Researcher: The target is the ATP synthase epsilon chain from Orientia, and the binder is a nanobody. Residues are numbered sequentially along each chain as shown.
Target sequence: MKPINSTTLIVKILALEKIIYNNNTVDMLVLPGLEGVLAVLPQHLPMLVVLKFGIVEVHYNDRNIDRFTISGGIVKVDSQVVDIISMFAMNCTHIDGLKIKAKIEEINAVTSSKQSTLLQEEHKFLIANLELLS
Starting nanobody sequence: QVQLQESGGGLVQAGGSLRLSCAAAGRTDSLKQMGWFRQAPGKEREFVGTMFLSGGLTYYADSVKGRFIISRDNAKNTVYLQMNSLKPEDTAVYYCAAAPSNFVTESAYNYWGQGTQVTVSS

Predicted complex (target, then binder):
């Protein structure tokens, strides 16, 4: 029996330990690596890469592209399986600038001494997303 | 050692098309991608697009998506840049570049052509 070859990646995006995206038909993944933009294709050698804030592009089923912003994190690649682990992630096709501004105002209304570290990091992520929209 | 040679540059009117070619010679077996950068007068060199050689998948800068198409011949030693719907702001020297990795950061490209001039008149 010869080894089974795959022409696709199995990609999961996990934000705060929840799976927010799962796609097993991925042709190529483009990532905001700390050392630069990186593409992952099927049959890649195992690797672990540190990610910065930026856009993840998921290219699948010919010419379809899903885009996400992530707050940074890591990607684990093992053969065709790819796990993207971040604190925050947001689908770019569903970014609504008014909703983002409203969430920022909610955080601003909390006294700074009572803002959790997680809330402060979410605030930074939301501001960064508004900058991408402008 | 890899040698890259661009061709196909020239003068074209806005809305027109050009096709650039890049032939690779030498030890090409270690290459993971071949792609294109451009440099307009007085500006930094910028990424245009690339082809990942193992599967022929392409990746483009946002400014050229939908207008530029990278392809290759069956021998896989030549890549092309089909530039459509050209605009005056596409005027630049276009460089072919090749890399032994899948990083698309300019510093990851070890081999560069001499460049070919593309001028888009209004």
């Amino acid at each position: 029996m010869k080894p089974i070859n795959s022409t696709t990646l199995i990609v999961k995006i996990l934000a705060l330990e929840k799976i927010i995206y799962n796609n097993n038909t991925v042709d190529m993944l483009v990532l905001p690596g700390l050392e630069g933009v990186l593409a992952v294709l099927p049959q890649h050698l195992p690797m672990l890469v540190v990610l910065k804030f930026g856009i993840v592009e998921v290219h699948y089923n010919d010419r379809n592209i899903d885009r996400f912003t992530i707050s940074g994190g890591i990607v684990k690649v093992d053969s065709q399986v790819v796990d993207i682990i971040s604190m925050f992630a947001m689908n770019c096709t569903h970014i609504d600038g008014l909703k983002i501004k409203a969430k920022i105002e909610e955080i601003n209304a909390v006294t700074s001494s009572k803002q959790s570290t997680l809330l402060q990091e979410e605030h930074k992520f939301l501001i960064a997303n508004l900058e991408l929209l402008s | 050692q890899v040698q890259l040679q661009e061709s196909g540059g020239g003068l074209v009117q806005a809305g027109g098309s050009l096709r650039l070619s890049c032939a690779a010679a030498g030890r090409t077996d270690s290459l993971k991608q071949m792609g294109w950068f451009r440099q307009a007068p007085g500006k930094e060199r910028e990424f245009v697009g690339t082809m990942f050689l193992s599967g022929g998948l392409t990746y483009y800068a946002d400014s050229v998506k939908g207008r530029f198409i990278i392809s290759r011949d069956n021998a896989k030693n030549t890549v092309y840049l089909q530039m459509n719907s050209l605009k005056p702001e596409d005027t630049a020297v276009y460089y072919c570049a090749a890399a032994p990795s899948n990083f698309v950061t300019e510093s990851a490209y070890n081999y560069w052509g001499q460049g070919t001039q593309v001028t888009v008149s209004s």
Where does the nanobody sit?

Modeller: On a mostly nonpolar patch of target strands, with charged residues around it. From the binder's CDR2, Phe52 packs on target Met28, Ala39 and Leu41, Leu57 on Asp27 and Met28, and Tyr59 on Val30. In CDR3, the backbones of binder Asn102 and Val104 hydrogen-bond with those of target Ala39 and Val37, while Phe103 packs on Leu38 and Thr105 on Gly36. Two framework residues, binder Asp62 and Lys65, form salt bridges with target Arg67 and Glu57. Everything here, structures and outcomes alike, is computed rather than measured. The starting design is our first reference.

Researcher: The first step joins p.Ser54Glu in CDR2 with p.Val104Pro in CDR3. How does this variant bind compared with the reference?

Modeller: It is predicted to bind much more weakly, so the reference stays. Ser54 only grazes target Leu41, whereas Val104 pairs with and packs on Val37. With both edits, neither new residue settles into a reliable modelled position. Proline lacks the backbone N-H that other residues have, which may hurt in a backbone-paired stretch, but the two edits can't be separated.

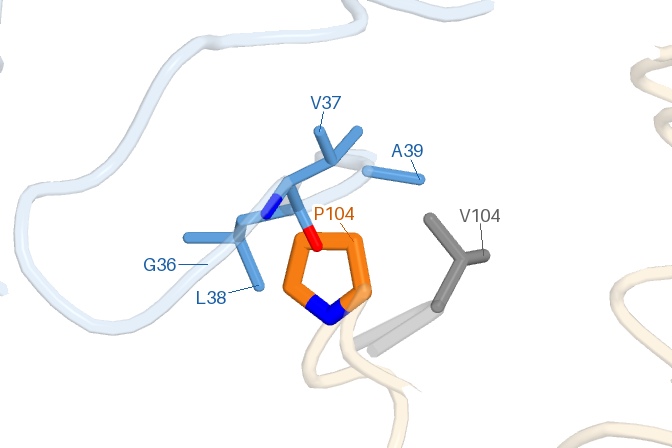
p.Val104Pro laid onto the earlier design's pose, with the old side chain gray, the new one orange and target Gly36, Val37, Leu38 and Ala39 blue. Dashes in these pictures mark polar contacts in a single prediction; the text goes by what most predictions agree on, which may be fewer bonds.

Researcher: Next is p.Val104Lys alone. Does it improve binding to the target?

Modeller: No, predicted binding declines sharply, and the reference is kept. Valine's small nonpolar side chain rests on target Val37; the model finds no dependable placement for lysine. A likely reason is that a charged side chain is a poor match for a nonpolar neighbour.

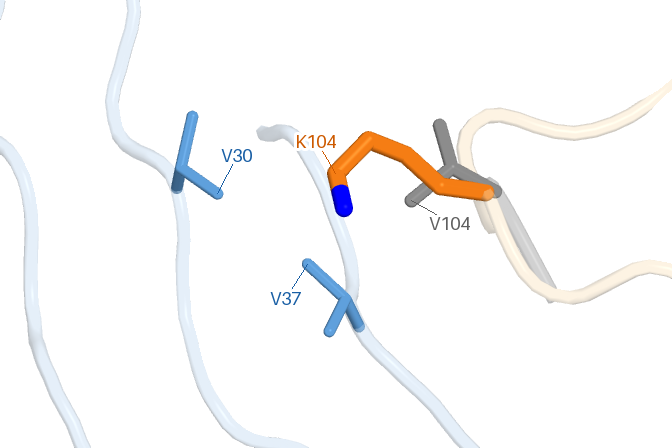
p.Val104Lys, with target Val30 and Val37.

Researcher: Would p.Leu57Phe in CDR2, together with p.Thr105Val at the far end of the CDR3 contact, disrupt binding?

Modeller: Yes, binding is predicted to be weaker, and neither edit is kept. Phe57 still packs on target Asp27 and Met28 and adds Leu41, but Val105 only brushes Glu35 and Gly36, where Thr105 had packed on Gly36. Binder Asp62 also loses its salt bridge with target Arg67. That lost charge pairing may outweigh the extra nonpolar contact, though the step can't say which edit is to blame.

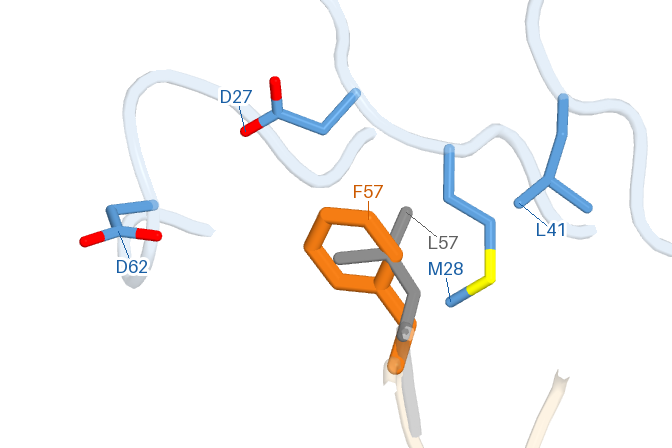
p.Leu57Phe, with target Asp27, Met28, Leu41 and Asp62.

Researcher: Position 105 again, now p.Thr105Tyr by itself. How does it bind against the reference?

Modeller: More weakly, by prediction, so Thr105 remains. Tyrosine packs on target Glu35 as well as Gly36, yet the salt bridge between binder Asp62 and target Arg67 disappears here too. The larger ring may gain too little at this spot to repay that loss.

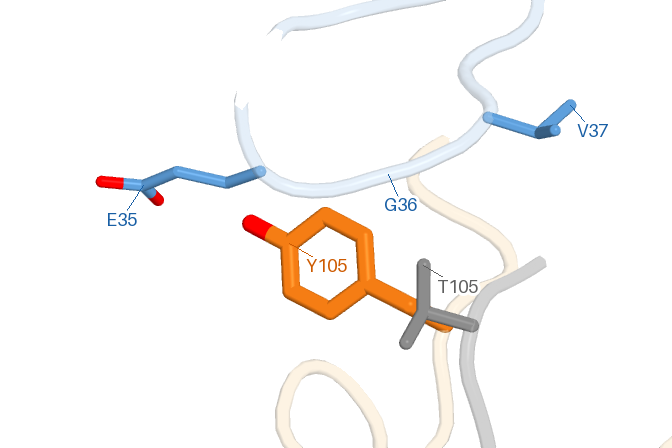
p.Thr105Tyr, with target Glu35, Gly36 and Val37.

Researcher: Now two CDR2 edits together, p.Ser54Arg and p.Leu57Arg. Is binding improved?

Modeller: Yes, predicted binding improves, and both edits are carried forward into a new reference. Arg57 gives up Leu57's packing on target Met28, but packs on Asp27 and Leu41 and forms salt bridges with target Asp27 and Asp62. Arg54 merely skims Gln43. The opposite charges around position 57 are the plausible source of the gain, although this step alone doesn't prove it.

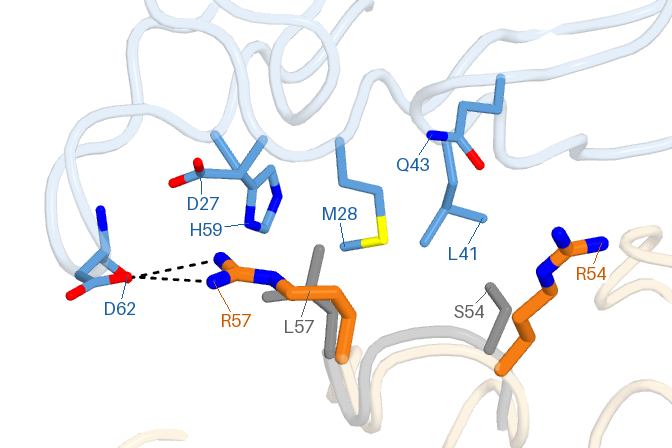
p.Ser54Arg and p.Leu57Arg, with target Asp27, Met28, Leu41, Gln43, His59 and Asp62.

Researcher: On that reference, would p.Tyr59Leu in CDR2 with p.Asn102Gln in CDR3 disrupt binding?

Modeller: Yes, the prediction is weaker binding, and both edits are dropped. The contacts don't explain it. Leu59 packs on target Met28 and Val30, and Gln102 keeps the backbone pairing with Ala39 while reaching Leu38 and His44 too. Neither edit can be singled out.

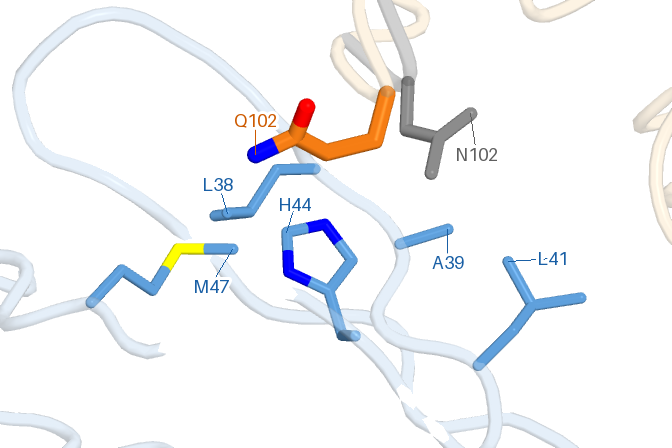
p.Asn102Gln, with target Leu38, Ala39, Leu41, His44 and Met47.

Researcher: And p.Asn102His alone: how does that variant bind?

Modeller: About as well as the reference, by prediction, so the reference doesn't change. His102 keeps the backbone hydrogen bond with target Ala39 and the packing there, and adds contact with Leu41. Since the pairing belongs to the backbone, the side chain may have some freedom here.

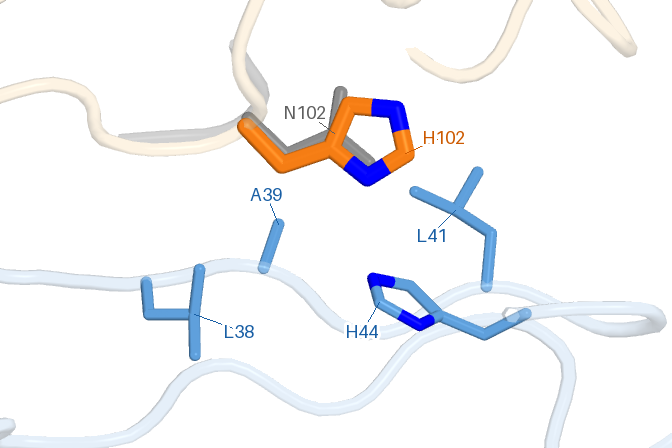
p.Asn102His, with target Leu38, Ala39, Leu41 and His44.

Researcher: The next step puts leucine back with p.Arg57Leu and adds p.Tyr59His. Has binding improved?

Modeller: No, it is predicted to be far weaker, and the reference holds. Leu57 packs on target Asp27 and Met28 again, but both salt bridges, to Asp27 and Asp62, are gone. His59 still packs on Val30 and hydrogen-bonds to Glu57. Losing arginine's charge probably matters, though the histidine may contribute.

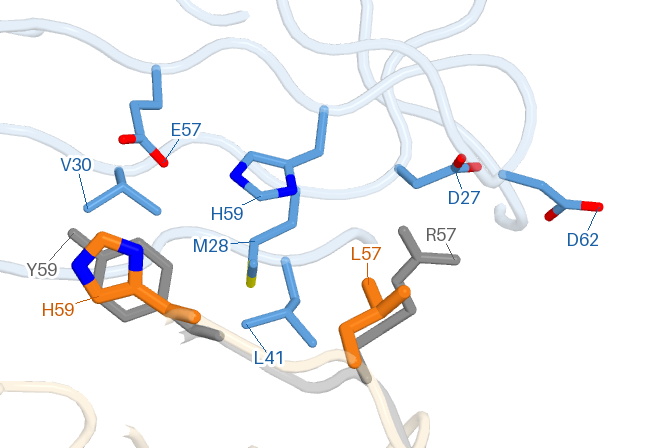
p.Arg57Leu and p.Tyr59His, with target Asp27, Met28, Val30, Leu41, Glu57, His59 and Asp62.

Researcher: Would p.Arg54Ile, on its own, disrupt binding?

Modeller: No, predicted binding looks undisturbed; with no gain, Arg54 stays. Arginine hardly touches target Gln43, and isoleucine has no lasting contact at all. A side chain that does so little is presumably cheap to replace. This also hints that Arg57, more than Arg54, accounts for the gain when the two arginines came in.

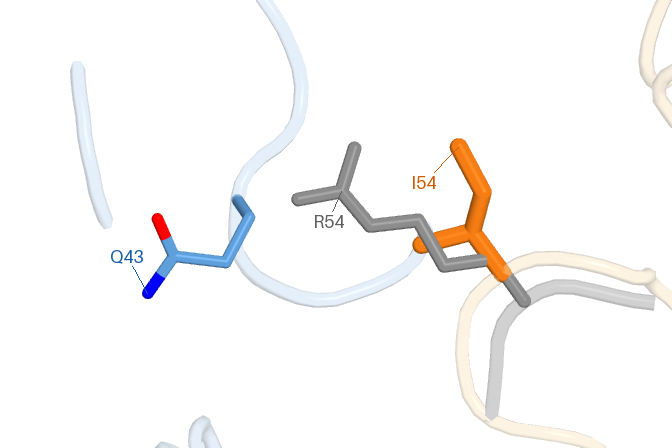
p.Arg54Ile, with target Gln43.

Researcher: Turning to CDR3, how does p.Phe103Tyr bind compared with the reference?

Modeller: More tightly, by prediction, and Tyr103 joins the reference. Both rings pack on target Glu35, Gly36 and Leu38, so the listed contacts don't account for the gain. The one chemical difference is tyrosine's added hydroxyl, which evidently can be accommodated there in the model.

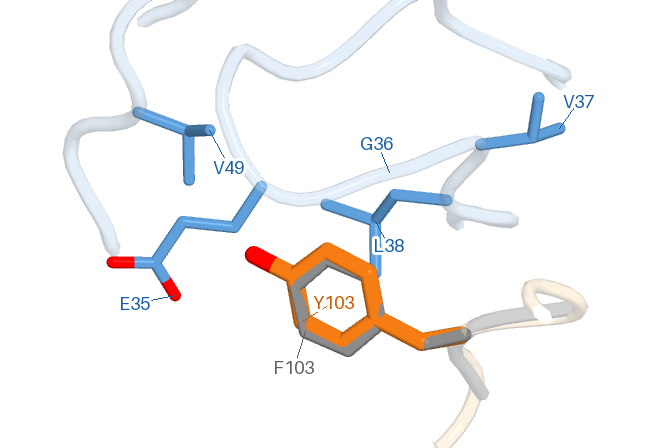
p.Phe103Tyr, with target Glu35, Gly36, Val37, Leu38 and Val49.

Researcher: Then p.Tyr59Thr in CDR2 along with p.Tyr103His in CDR3. Is binding better?

Modeller: No, it is predicted to decline heavily, and the reference stays. Tyr59 packs on target Met28 and Val30, and Tyr103 on Glu35, Gly36 and Leu38. Neither replacement has a trustworthy modelled position. Two large aromatic side chains are lost at once, a likely cost, but the shares are unknown.

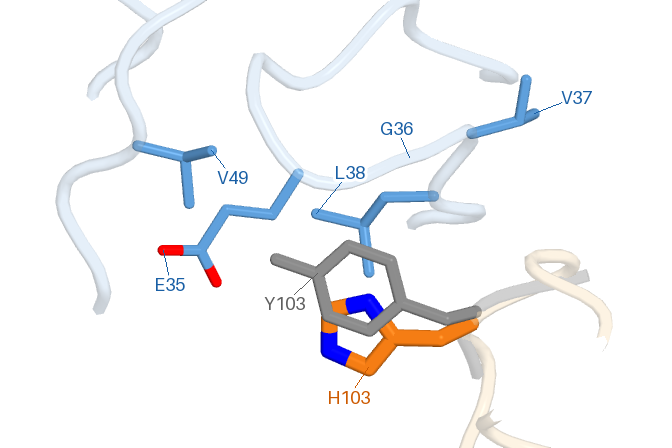
p.Tyr103His, with target Glu35, Gly36, Val37, Leu38 and Val49.

Researcher: Would p.Phe52Trp in CDR2 disrupt binding?

Modeller: Yes, severely, according to the prediction, so Phe52 remains. Trp52 touches the same target residues, Met28, Ala39 and Leu41. The changes lie around it: Arg57 loses its salt bridge with target Asp62, and Thr105 its hydrogen bond to the backbone of Val37. The bulkier ring may be pushing its neighbours out of place.

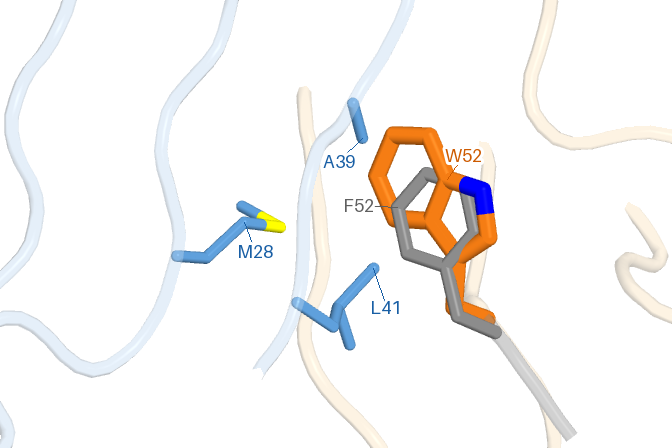
p.Phe52Trp, with target Met28, Ala39 and Leu41.

Researcher: Next come p.Arg57Lys and p.Tyr103Glu together. How does the variant compare?

Modeller: It is predicted to bind much more weakly, and neither edit is kept. Lys57 retains a salt bridge with target Asp27, but has only a hydrogen bond to the backbone of Asp62. Glu103 just grazes Val37 and Leu38, losing tyrosine's packing on Glu35, Gly36 and Leu38. Trading an aromatic ring for a negative charge on this largely nonpolar surface is a probable cost, though lysine may share it.

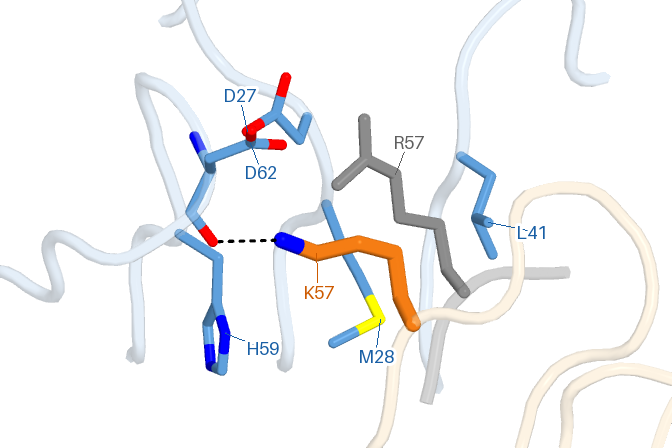
p.Arg57Lys, with target Asp27, Met28, Leu41, His59 and Asp62.

Researcher: What about p.Tyr59His with p.Tyr103Trp: does binding improve?

Modeller: No, predicted binding declines, and the reference is unchanged. Trp103 packs on the same target residues as Tyr103, while His59 keeps Val30 but loses Met28. That smaller contact at position 59 may contribute; the pairing of edits leaves it open.

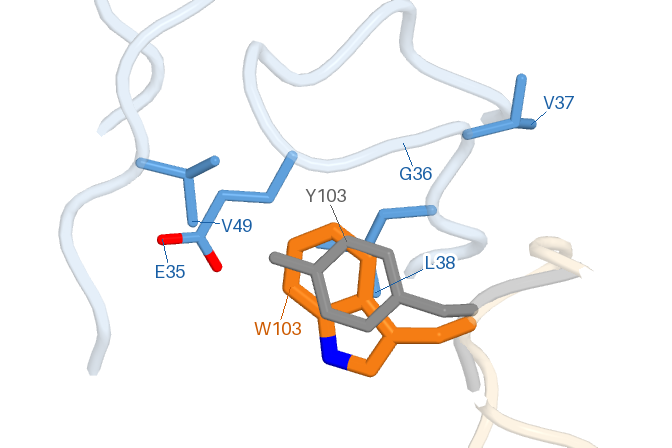
p.Tyr103Trp, with target Glu35, Gly36, Val37, Leu38 and Val49.

Researcher: Would p.Phe52Ile in CDR2 plus p.Val104Trp in CDR3 disrupt binding?

Modeller: Yes, badly, by prediction, and both are set aside. Phe52 packs on target Met28, Ala39 and Leu41, and Val104 pairs with and packs on Val37; neither replacement gets a credible placement. One side chain loses its ring and the other grows far larger, so either could be at fault.

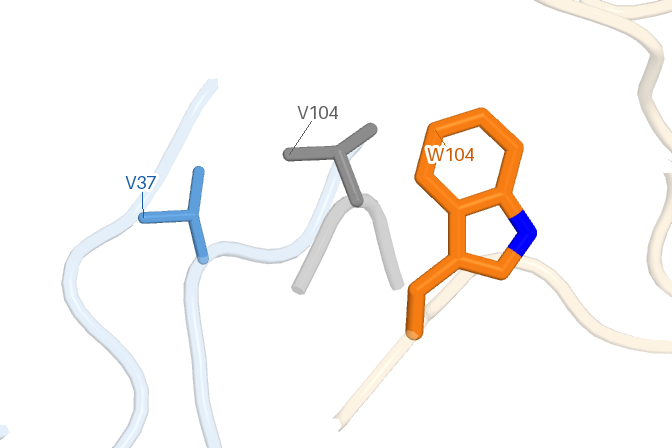
p.Val104Trp laid onto the earlier design's pose, with target Val37.

Researcher: And p.Val104Leu alone: how does it bind relative to the reference?

Modeller: More tightly, the prediction says, and Leu104 is carried forward. It keeps both the backbone hydrogen bond and the packing with target Val37. Nearby, Arg57 loses its salt bridge with target Asp62 but hydrogen-bonds to His59, and Tyr59 hydrogen-bonds to Glu57. A slightly larger nonpolar side chain seems to suit this spot.

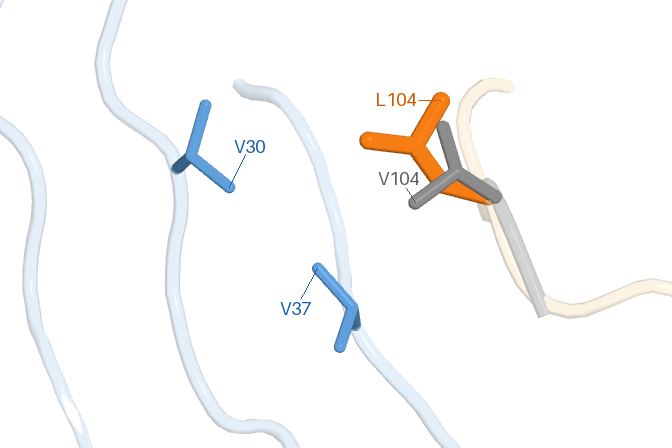
p.Val104Leu, with target Val30 and Val37.

Researcher: Which design is the overall best?

Modeller: This last reference, which carries p.Ser54Arg, p.Leu57Arg, p.Phe103Tyr and p.Val104Leu. It is predicted to bind far better than the starting design.
Final nanobody sequence: QVQLQESGGGLVQAGGSLRLSCAAAGRTDSLKQMGWFRQAPGKEREFVGTMFLRGGRTYYADSVKGRFIISRDNAKNTVYLQMNSLKPEDTAVYYCAAAPSNYLTESAYNYWGQGTQVTVSS

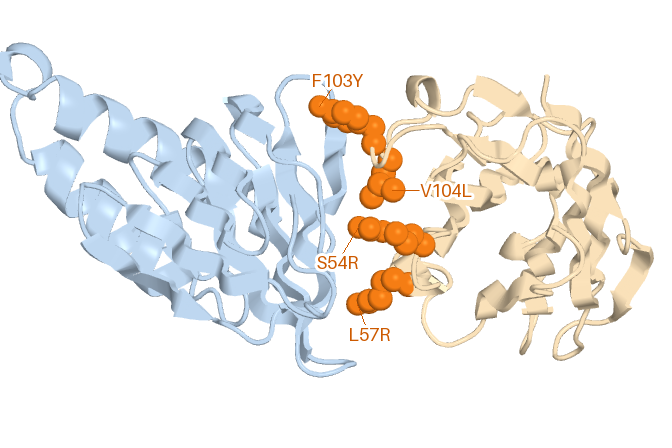
The whole final complex, target pale blue and binder pale orange, with the side chains that differ from the start as orange spheres.

Researcher: What does this target want from a binder?

Modeller: The predictions favor a nonpolar and aromatic core with a positive charge beside it. At binder position 52, they favor phenylalanine against target Met28, Ala39 and Leu41; tryptophan alone is costly, and isoleucine fails in company with another edit. At 57, arginine suits the acidic Asp27. Leucine does worse there, though always alongside other edits, and lysine is unresolved for the same reason.

Tyrosine looks best at 59, with doubt, because each replacement came with a second edit. At 103, tyrosine beats phenylalanine in a clean comparison; histidine, glutamate and tryptophan appear only in weaker pairs. At 104, a modest nonpolar side chain is favored, leucine over valine. Lysine should be avoided, and proline and tryptophan look risky.

Position 102 accepts asparagine or histidine as long as its backbone pairs with Ala39. Threonine is the safer choice at 105, where tyrosine is worse. Position 54 is forgiving: arginine and isoleucine come out alike. More contact is not a reliable guide, since several weaker variants touch as much of the target or more.